Interviewer: The target is a mobilization protein from Flavobacteriaceae.

Target sequence: MNRKNNPKNKNITVRVNERQYWEFNEIAHSHDLSVSEWANHLLSKHKNSYGKTENKEELIEGIDLTIKKMEFICQVLEKLKSEYKTFYDKTVDLAITNMKLTEKLIELKKFKRKLQN

Starting minibinder: MKKEIKLMKELYKDLTEVEEFLAELYEDSGDEEVEELLPILGDLFEDIEKVVKRVSKMFKEEEE

The predicted pose of the binder on its target:
């Protein structure tokens, strides 16, 4: 078996309109490539990119929305802790849970920043 | 990224505890501010589930 020889012996067919045909030919020839060579290069370079940018942006948006709702909930929980301190035996449990949410809010903001860079 | 999925799942658990507490408090107090939080928590649970799915998909794509 010849492991170093990987010949281009398969075809992928893509139908294009007339405008695309002339545009792709012009672009390919500006780089001294045939349309097939140019398309193969472009597909090879971007084979793992399809859909990833959209997923990352949607993920960042979802995390940001989560952060905003959490901040609101934490603010109201703090208010409720103050208002019900003397009337409800579970105020210590609420304080502990609010601290856990605050810690996780910090970590979620770090995750958002990591995705944005 | 396994760390971030763990974070989201732990957050989900903590918010479940918050929901149980708020539901109990509303039954005891009738506080309208408490009642208004319950649907926001419902939305937040859905948001977290979507985030977990998207993060899990990204990990799967990176492995491939």
């Amino acid at each position: 078996m010849n492991r170093k020889n990987n010949p281009k012996n398969k075809n992928i067919t893509v139908r294009v309109n007339e405008r695309q045909y002339w545009e792709f030919n012009e672009i390919a020839h500006s780089h001294d490539l045939s349309v097939s060579e140019w398309a193969n290069h472009l597909l090879s370079k971007h084979k793992n990119s399809y859909g990833k940018t959209e997923n990352k942006e949607e993920l960042i948006e979802g995390i940001d929305l989560t952060i905003k709702k959490m901040e609101f909930i934490c603010q109201v929980l703090e208010k409720l802790k103050s208002e019900y301190k003397t009337f409800y035996d579970k105020t210590v449990d609420l304080a502990i849970t609010n601290m856990k949410l605050t810690e996780k809010l910090i970590e979620l903001k770090k995750f958002k920043r990591k995705l944005q860079n | 990224m396994k760390k971030e999925i763990k974070l989201m799942k732990e957050l989900y658990k903590d918010l479940t505890e918050v929901e149980e507490f708020l539901a109990e408090l509303y039954e005891d107090s009738g506080d309208e501010e408490v009642e208004e939080l319950l649907p926001i928590l419902g939305d937040l649970f859905e948001d977290i589930e979507k985030v977990v799915k998207r993060v899990s998909k990204m990990f799967k794509e990176e492995e491939e």

Designer: All structures and binding effects here are computed rather than measured, and could be mistaken.

Interviewer: The first step gives the binder methionine in place of Phe45, which has no steady target contact, and asparagine in place of Val55, which rests against the target's Leu59 and Phe111. Would you expect this to help engagement?

Designer: No, it should hinder it greatly, and no reliable pose emerges. Polar asparagine probably suits that greasy patch poorly, though the methionine may contribute.

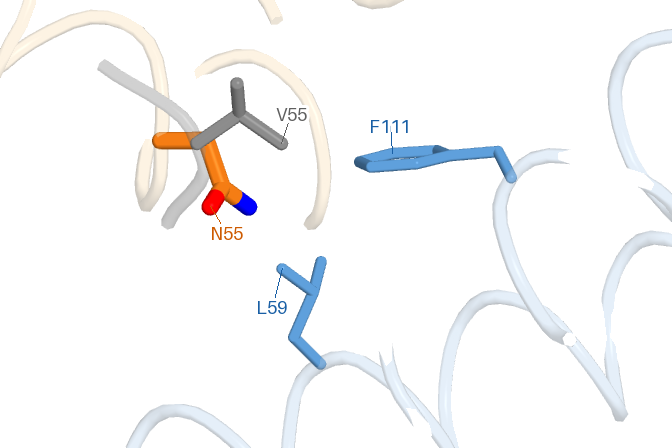
Asparagine in place of Val55, overlaid on the earlier pose by the target's Leu59 and Phe111, with the old side chain gray, the new orange and target residues blue. Here and below, any dashes link polar atoms that lie close in one sampled model; the discussion ignores those that don't recur across predictions.

Interviewer: Next come aspartate in place of Phe21, leucine in place of Val34 and methionine in place of Glu62. Phe21 touches the target's Lys90 and Leu94, Val34 its Leu80, and Glu62 nothing consistently. True or false: this binds less tightly than the baseline, our best design so far.

Designer: True, far less tightly by prediction, with no dependable pose. I suspect the exchange of a packed ring for a charge.

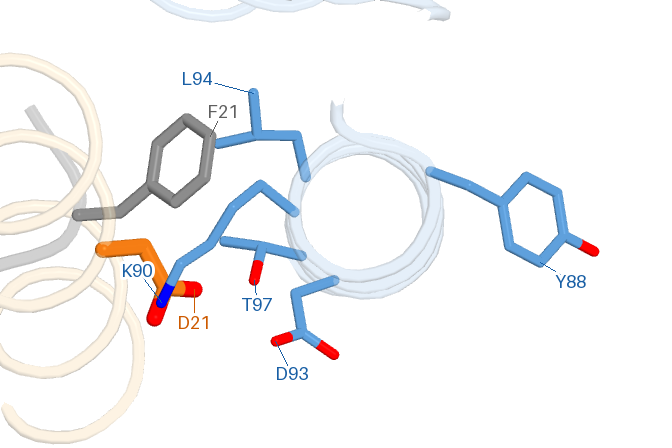
Aspartate in place of Phe21, with the target's Tyr88, Lys90, Asp93, Leu94 and Thr97.

Interviewer: Take leucine in place of Val34, beside the target's Leu80, with methionine in place of both Phe45 and Glu62, neither a steady contact. A stronger or weaker candidate?

Designer: Weaker, the prediction suggests. Leu34 still meets Leu80 and the methionines make no lasting contact. The binder's first helix seems to shift, with Leu15 leaving the target's Leu101, but the responsible substitution is unclear.

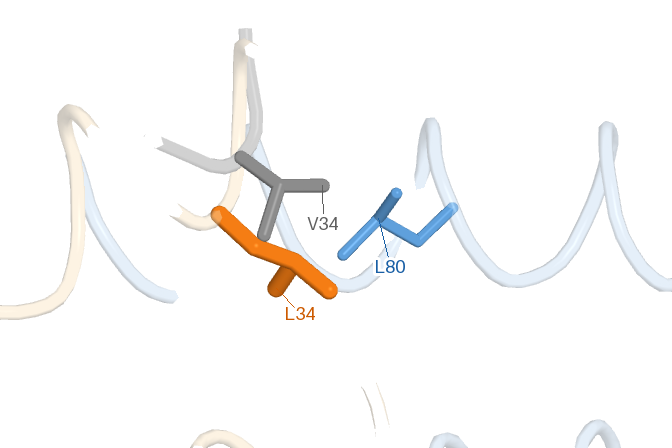
Leucine in place of Val34, with the target's Leu80.

Interviewer: Classify aspartate in place of Phe21, the ring against the target's Lys90 and Leu94, with methionine in place of the noncontacting Glu62: affinity-enhancing, affinity-reducing or neutral?

Designer: Sharply affinity-reducing in the model, with no convincing pose. The previous variant keeps a pose despite Met62, which points toward the aspartate.

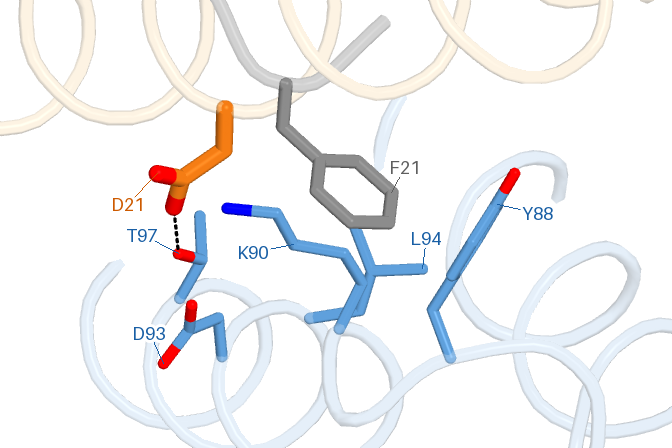
Aspartate in place of Phe21, near the target's Tyr88, Lys90, Asp93, Leu94 and Thr97.

Interviewer: Asp28 grazes the target's Tyr88, and Val51 sits against its Leu59, Gly62 and Ile63. Should glutamate in place of Asp28 and leucine in place of Val51 help?

Designer: Yes, they are predicted to, and this becomes the baseline. Glu28 finds no steady partner, while Leu51 trades Leu59 for the target's Thr66. The longer side chain may better fill the space over tiny Gly62.

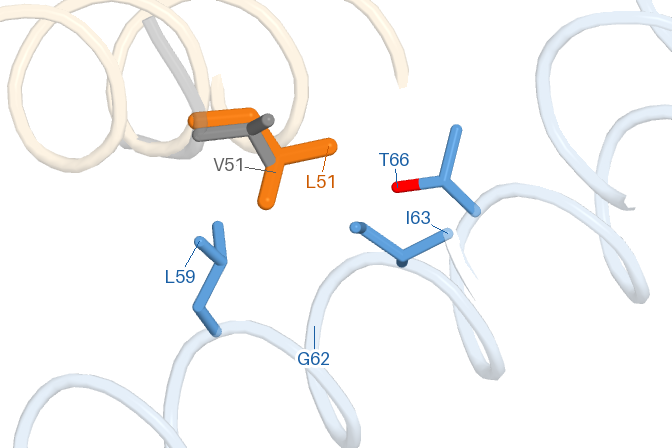
Leucine in place of Val51, with the target's Leu59, Gly62, Ile63 and Thr66.

Interviewer: Now valine in place of Leu22, which brushes the target's Leu77 and Leu80, and methionine in place of the unpartnered Glu28. True or false: binding weakens.

Designer: False; predicted binding is much tighter, and both carry forward. Val22 only skims Leu77, but Met28 lies against the target's Phe87 and Tyr88. Flexible, nonpolar methionine plausibly suits those rings better than an acid does.

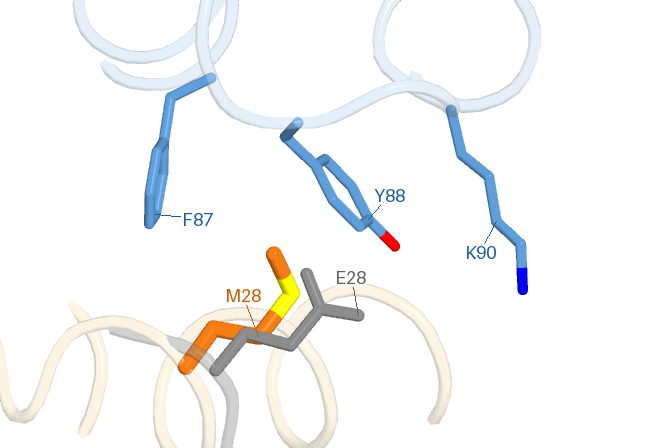
Methionine in place of Glu28, with the target's Phe87, Tyr88 and Lys90.

Interviewer: Consider isoleucine in place of Leu11, leucine in place of Val34 and valine in place of Phe59. Leu11 contacts the target's Met70 and Lys104, Val34 its Leu80, and Phe59 nothing steadily. Stronger or weaker?

Designer: Stronger, by prediction, so all three join the baseline. Their partners are unchanged, and the target's Tyr84 now hydrogen-bonds to the binder's Ser29 instead of Asp31. The contacts don't really explain the gain.

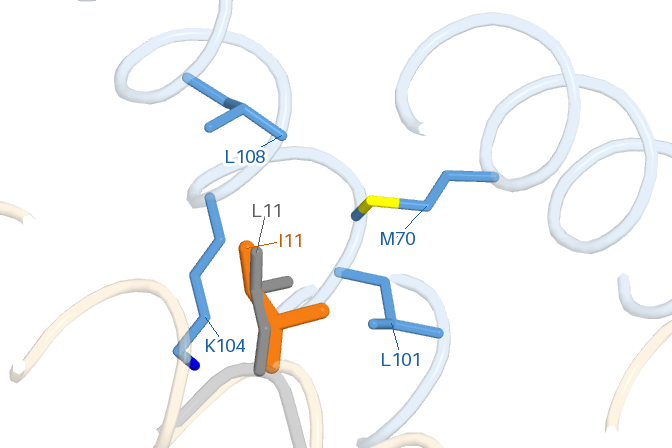
Isoleucine in place of Leu11, with the target's Met70, Leu101, Lys104 and Leu108.

Interviewer: Glu10 leans on the target's Lys104, Asp31 lies near its Glu83, and Arg54 touches its Leu59 and hydrogen-bonds to its Glu58 backbone. How would you classify lysine in place of Glu10, with glutamate in place of both Asp31 and Arg54?

Designer: Strongly affinity-reducing, as computed. Glu31 hydrogen-bonds to the target's Tyr84, but Glu54 loses the backbone bond and most contact with Leu59, while Lys10 stays against Lys104. Both charge reversals put like charges nearby, a likely cost.

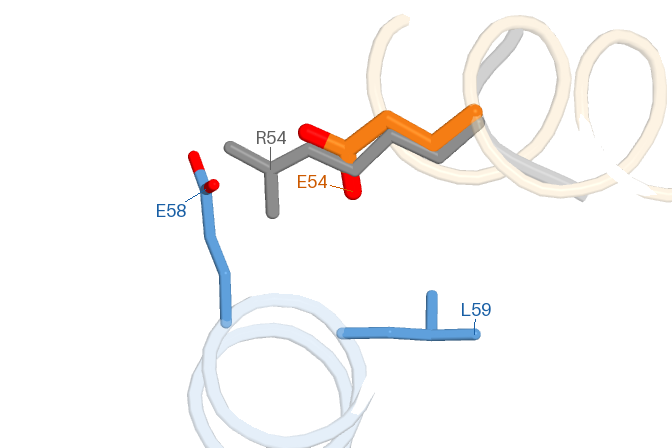
Glutamate in place of Arg54, with the target's Glu58 and Leu59.

Interviewer: Glu24 hydrogen-bonds to the target's Tyr88 and salt-bridges its Lys90; Leu44 nestles against its Thr66, Lys69 and Met70. Would valine in place of Glu24 and tyrosine in place of Leu44 help?

Designer: No, engagement should suffer badly. Val24 loses both partners, and Tyr44 abandons Thr66 and Met70 for the target's Phe72 and Ile73. Lost polar bonds and excess bulk could each matter.

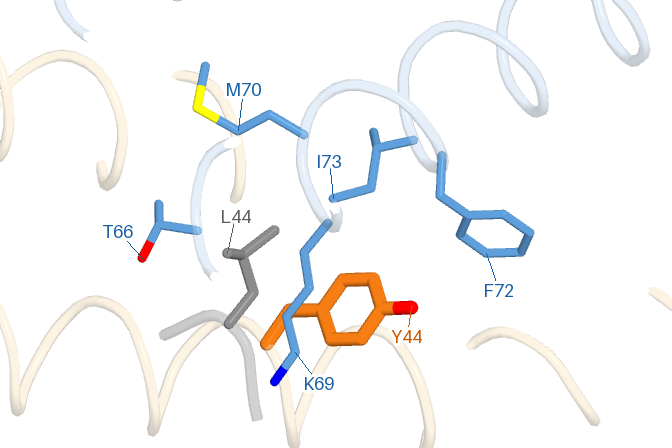
Tyrosine in place of Leu44, with the target's Thr66, Lys69, Met70, Phe72 and Ile73.

Interviewer: At those same sites, take aspartate in place of Glu24 and methionine in place of Leu44. True or false: this binds less tightly.

Designer: False; predicted binding is roughly equal, and the baseline stays. Asp24 preserves both polar bonds, while Met44 fits against the target's Lys69, Met70 and Ile73. Retaining an acid and a pliable hydrophobic chain apparently suffices.

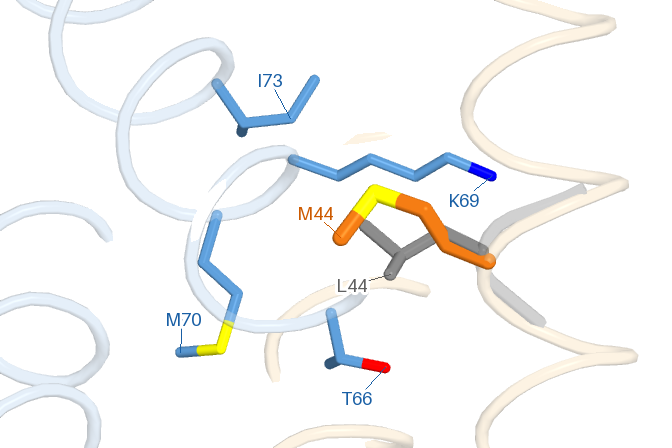
Methionine in place of Leu44, with the target's Thr66, Lys69, Met70 and Ile73.

Interviewer: Phe21 now spans the target's Tyr88, Lys90, Asp93, Leu94 and Thr97, and Leu37 touches its Phe72 and Val76. With aspartate in place of Phe21 and isoleucine in place of Leu37, is the candidate stronger or weaker?

Designer: Much weaker, the model suggests. Asp21 salt-bridges Lys90 but sits close to negatively charged Asp93, and Ile37 loses Phe72. One salt bridge seemingly cannot replace the ring's broad packing.

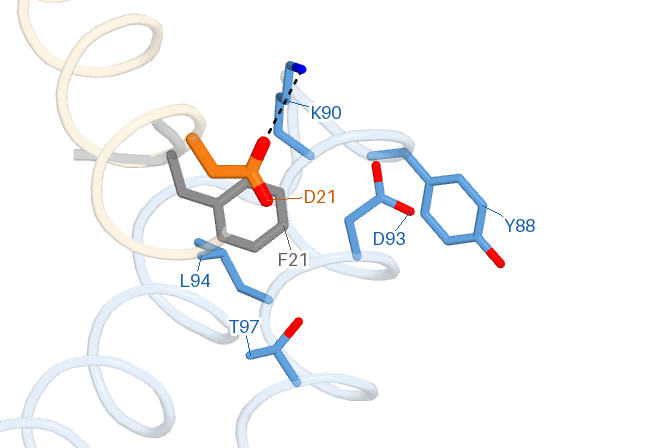
Aspartate in place of Phe21, among the target's Tyr88, Lys90, Asp93, Leu94 and Thr97.

Interviewer: Classify tyrosine in place of Leu7, which contacts the target's Lys104, Glu107 and Leu108, with threonine in place of Leu34, which contacts its Leu80.

Designer: Predicted to be heavily affinity-reducing. Tyr7 retains only Glu107, perhaps being too bulky to settle in. Thr34 still reaches Leu80, but brings a hydroxyl to a nonpolar neighbor.

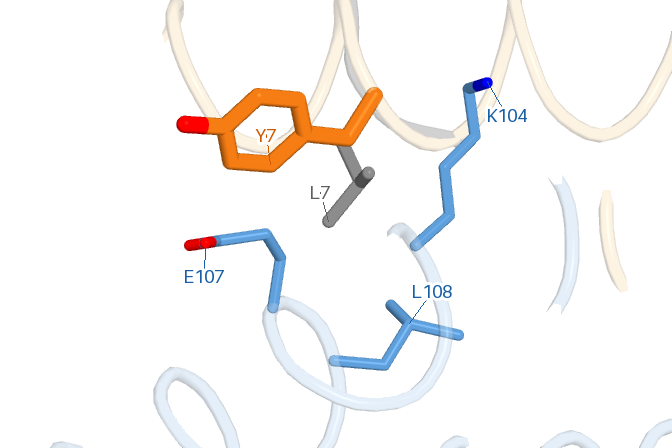
Tyrosine in place of Leu7, with the target's Lys104, Glu107 and Leu108.

Interviewer: Would you expect help from isoleucine in place of the broadly packed Phe21, plus methionine in place of Leu25, which meets the target's Leu80, Tyr84 and Tyr88?

Designer: No, that should hinder engagement severely. Ile21 keeps only the target's Asp93 and Leu94, and Met25 leaves Leu80 and Tyr88 for Lys90 and Leu94. Hydrophobicity alone may not be enough at position 21, though Met25 could share the blame.

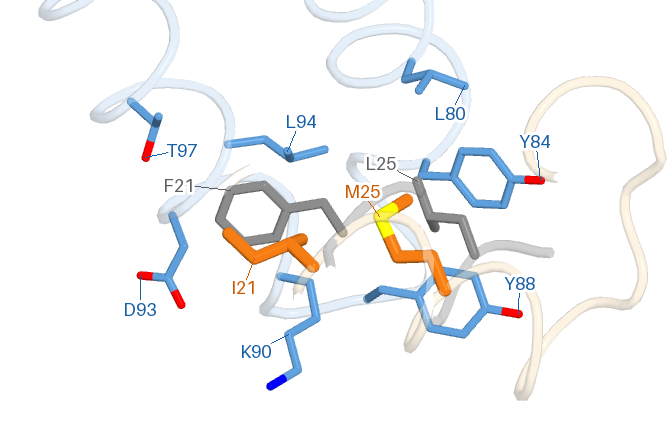
Isoleucine in place of Phe21 and methionine in place of Leu25, with the target's Leu80, Tyr84, Tyr88, Lys90, Asp93, Leu94 and Thr97.

Interviewer: Next is tyrosine in place of Glu17, which hydrogen-bonds to the target's Thr97, and isoleucine in place of that same Leu25. True or false: binding loosens.

Designer: False; it is computed to be about equal, so neither is kept. Ile25 holds all three of leucine's partners. Tyr17 hardly reaches Thr97, suggesting that hydrogen bond is dispensable.

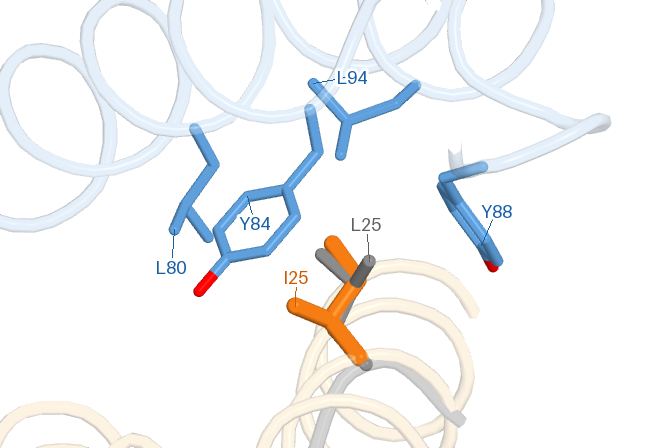
Isoleucine in place of Leu25, with the target's Leu80, Tyr84, Tyr88 and Leu94.

Interviewer: How about glutamate in place of Leu44, against the target's Thr66, Lys69 and Met70, and isoleucine in place of Val55, against its Leu59 and Phe111? Stronger or weaker?

Designer: Far weaker, by prediction. Glu44 salt-bridges Lys69 but gives up Thr66 and Met70, and Ile55 swaps Phe111 for the target's Ile63. A charge probably fits position 44's largely nonpolar surroundings poorly.

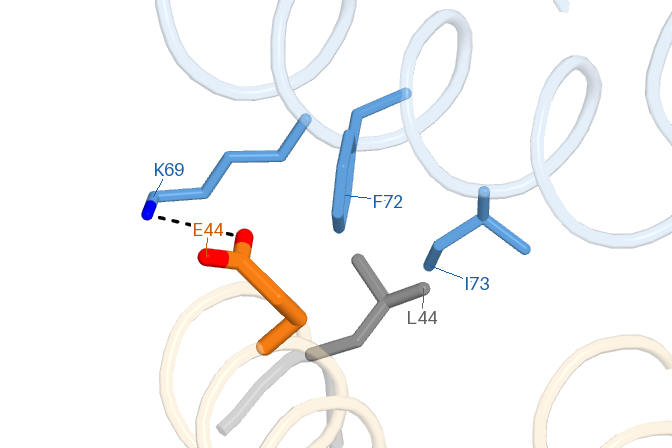
Glutamate in place of Leu44, with the old binder overlaid on the new pose, by the target's Lys69, Phe72 and Ile73.

Interviewer: Asp14 touches the target's Lys100 and Leu101 and salt-bridges its Lys104. Classify alanine in place of Asp14, with phenylalanine in place of Leu25, still beside the target's Leu80, Tyr84 and Tyr88.

Designer: Affinity-reducing in the prediction. Ala14 keeps only Leu101, and Phe25 exchanges Tyr88 for the target's Leu94. The binder's Glu10 and Glu17 pick up the lysines, perhaps softening the loss.

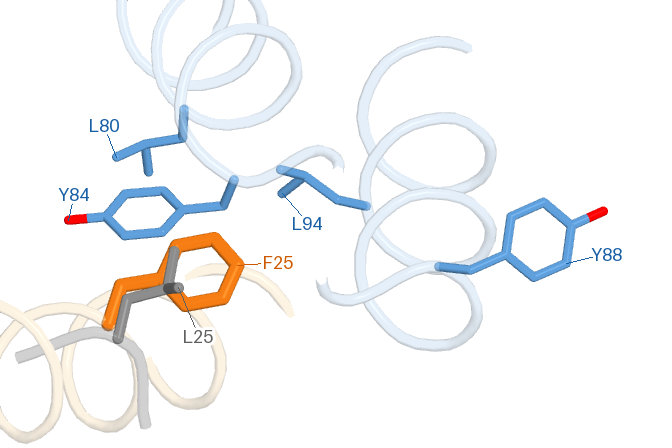
Phenylalanine in place of Leu25, with the target's Leu80, Tyr84, Tyr88 and Leu94.

Interviewer: Leu7 contacts the target's Lys104, Glu107 and Leu108, Glu17 bonds to its Thr97, and Asp47 pairs with its Lys69. Should isoleucine in place of Leu7, methionine in place of Glu17 and glutamate in place of Asp47 help?

Designer: No, predicted engagement seems unaffected, and the baseline stands. Ile7 loses Leu108, which the binder's Ile11 picks up. Met17 just skims Thr97, and Glu47 keeps the salt bridge, so the essential chemistry appears preserved.

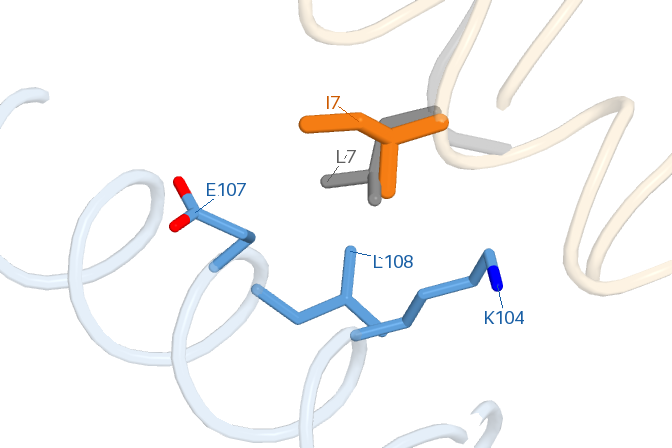
Isoleucine in place of Leu7, with the target's Lys104, Glu107 and Leu108.

Interviewer: Which design comes out best?

Designer: The one from step seven, carrying Ile11, Val22, Met28, Leu34, Leu51 and Val59. It has a confidently modelled interface and is predicted to bind far better than the start.

Its sequence: MKKEIKLMKEIYKDLTEVEEFVAELYEMSGDEELEELLPILGDLFEDIEKLVKRVSKMVKEEEE

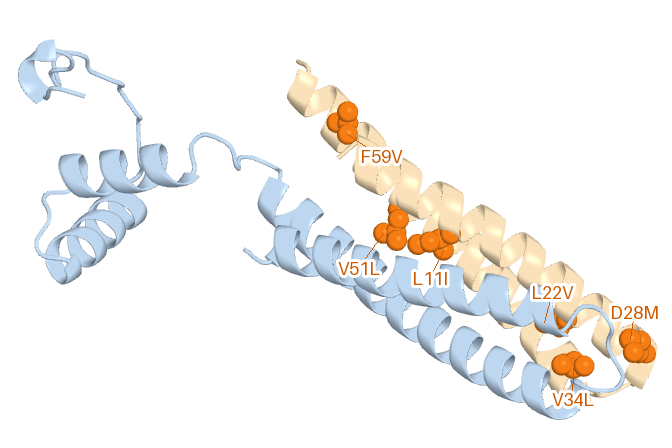
The final complex, with the target pale blue, the binder pale orange and side chains that differ from the start as orange spheres.

Interviewer: So what does this target want?

Designer: The predictions favor two helices presenting well-fitted hydrophobic side chains, although substitutions come in groups, so individual roles are inferred. On the first helix, they favor phenylalanine at 21 against the target's Leu94 and its neighbors, leucine or isoleucine at 7, 11 and 25, and methionine at 28 against its Tyr88. On the second, they favor leucine at 34 and 37, leucine or methionine at 44, leucine at 51 over the target's Gly62, and valine at 55.

Acids at binder positions 14, 24 and 47 complement the target's Lys104, Lys90 and Lys69, and arginine at 54 suits its Glu58, while position 17 looks tolerant. The predictions argue against acids at 21 or 44, polar residues at 34 or 55, aromatic rings at 7, 25 or 44, and charge reversals at 10 or 54.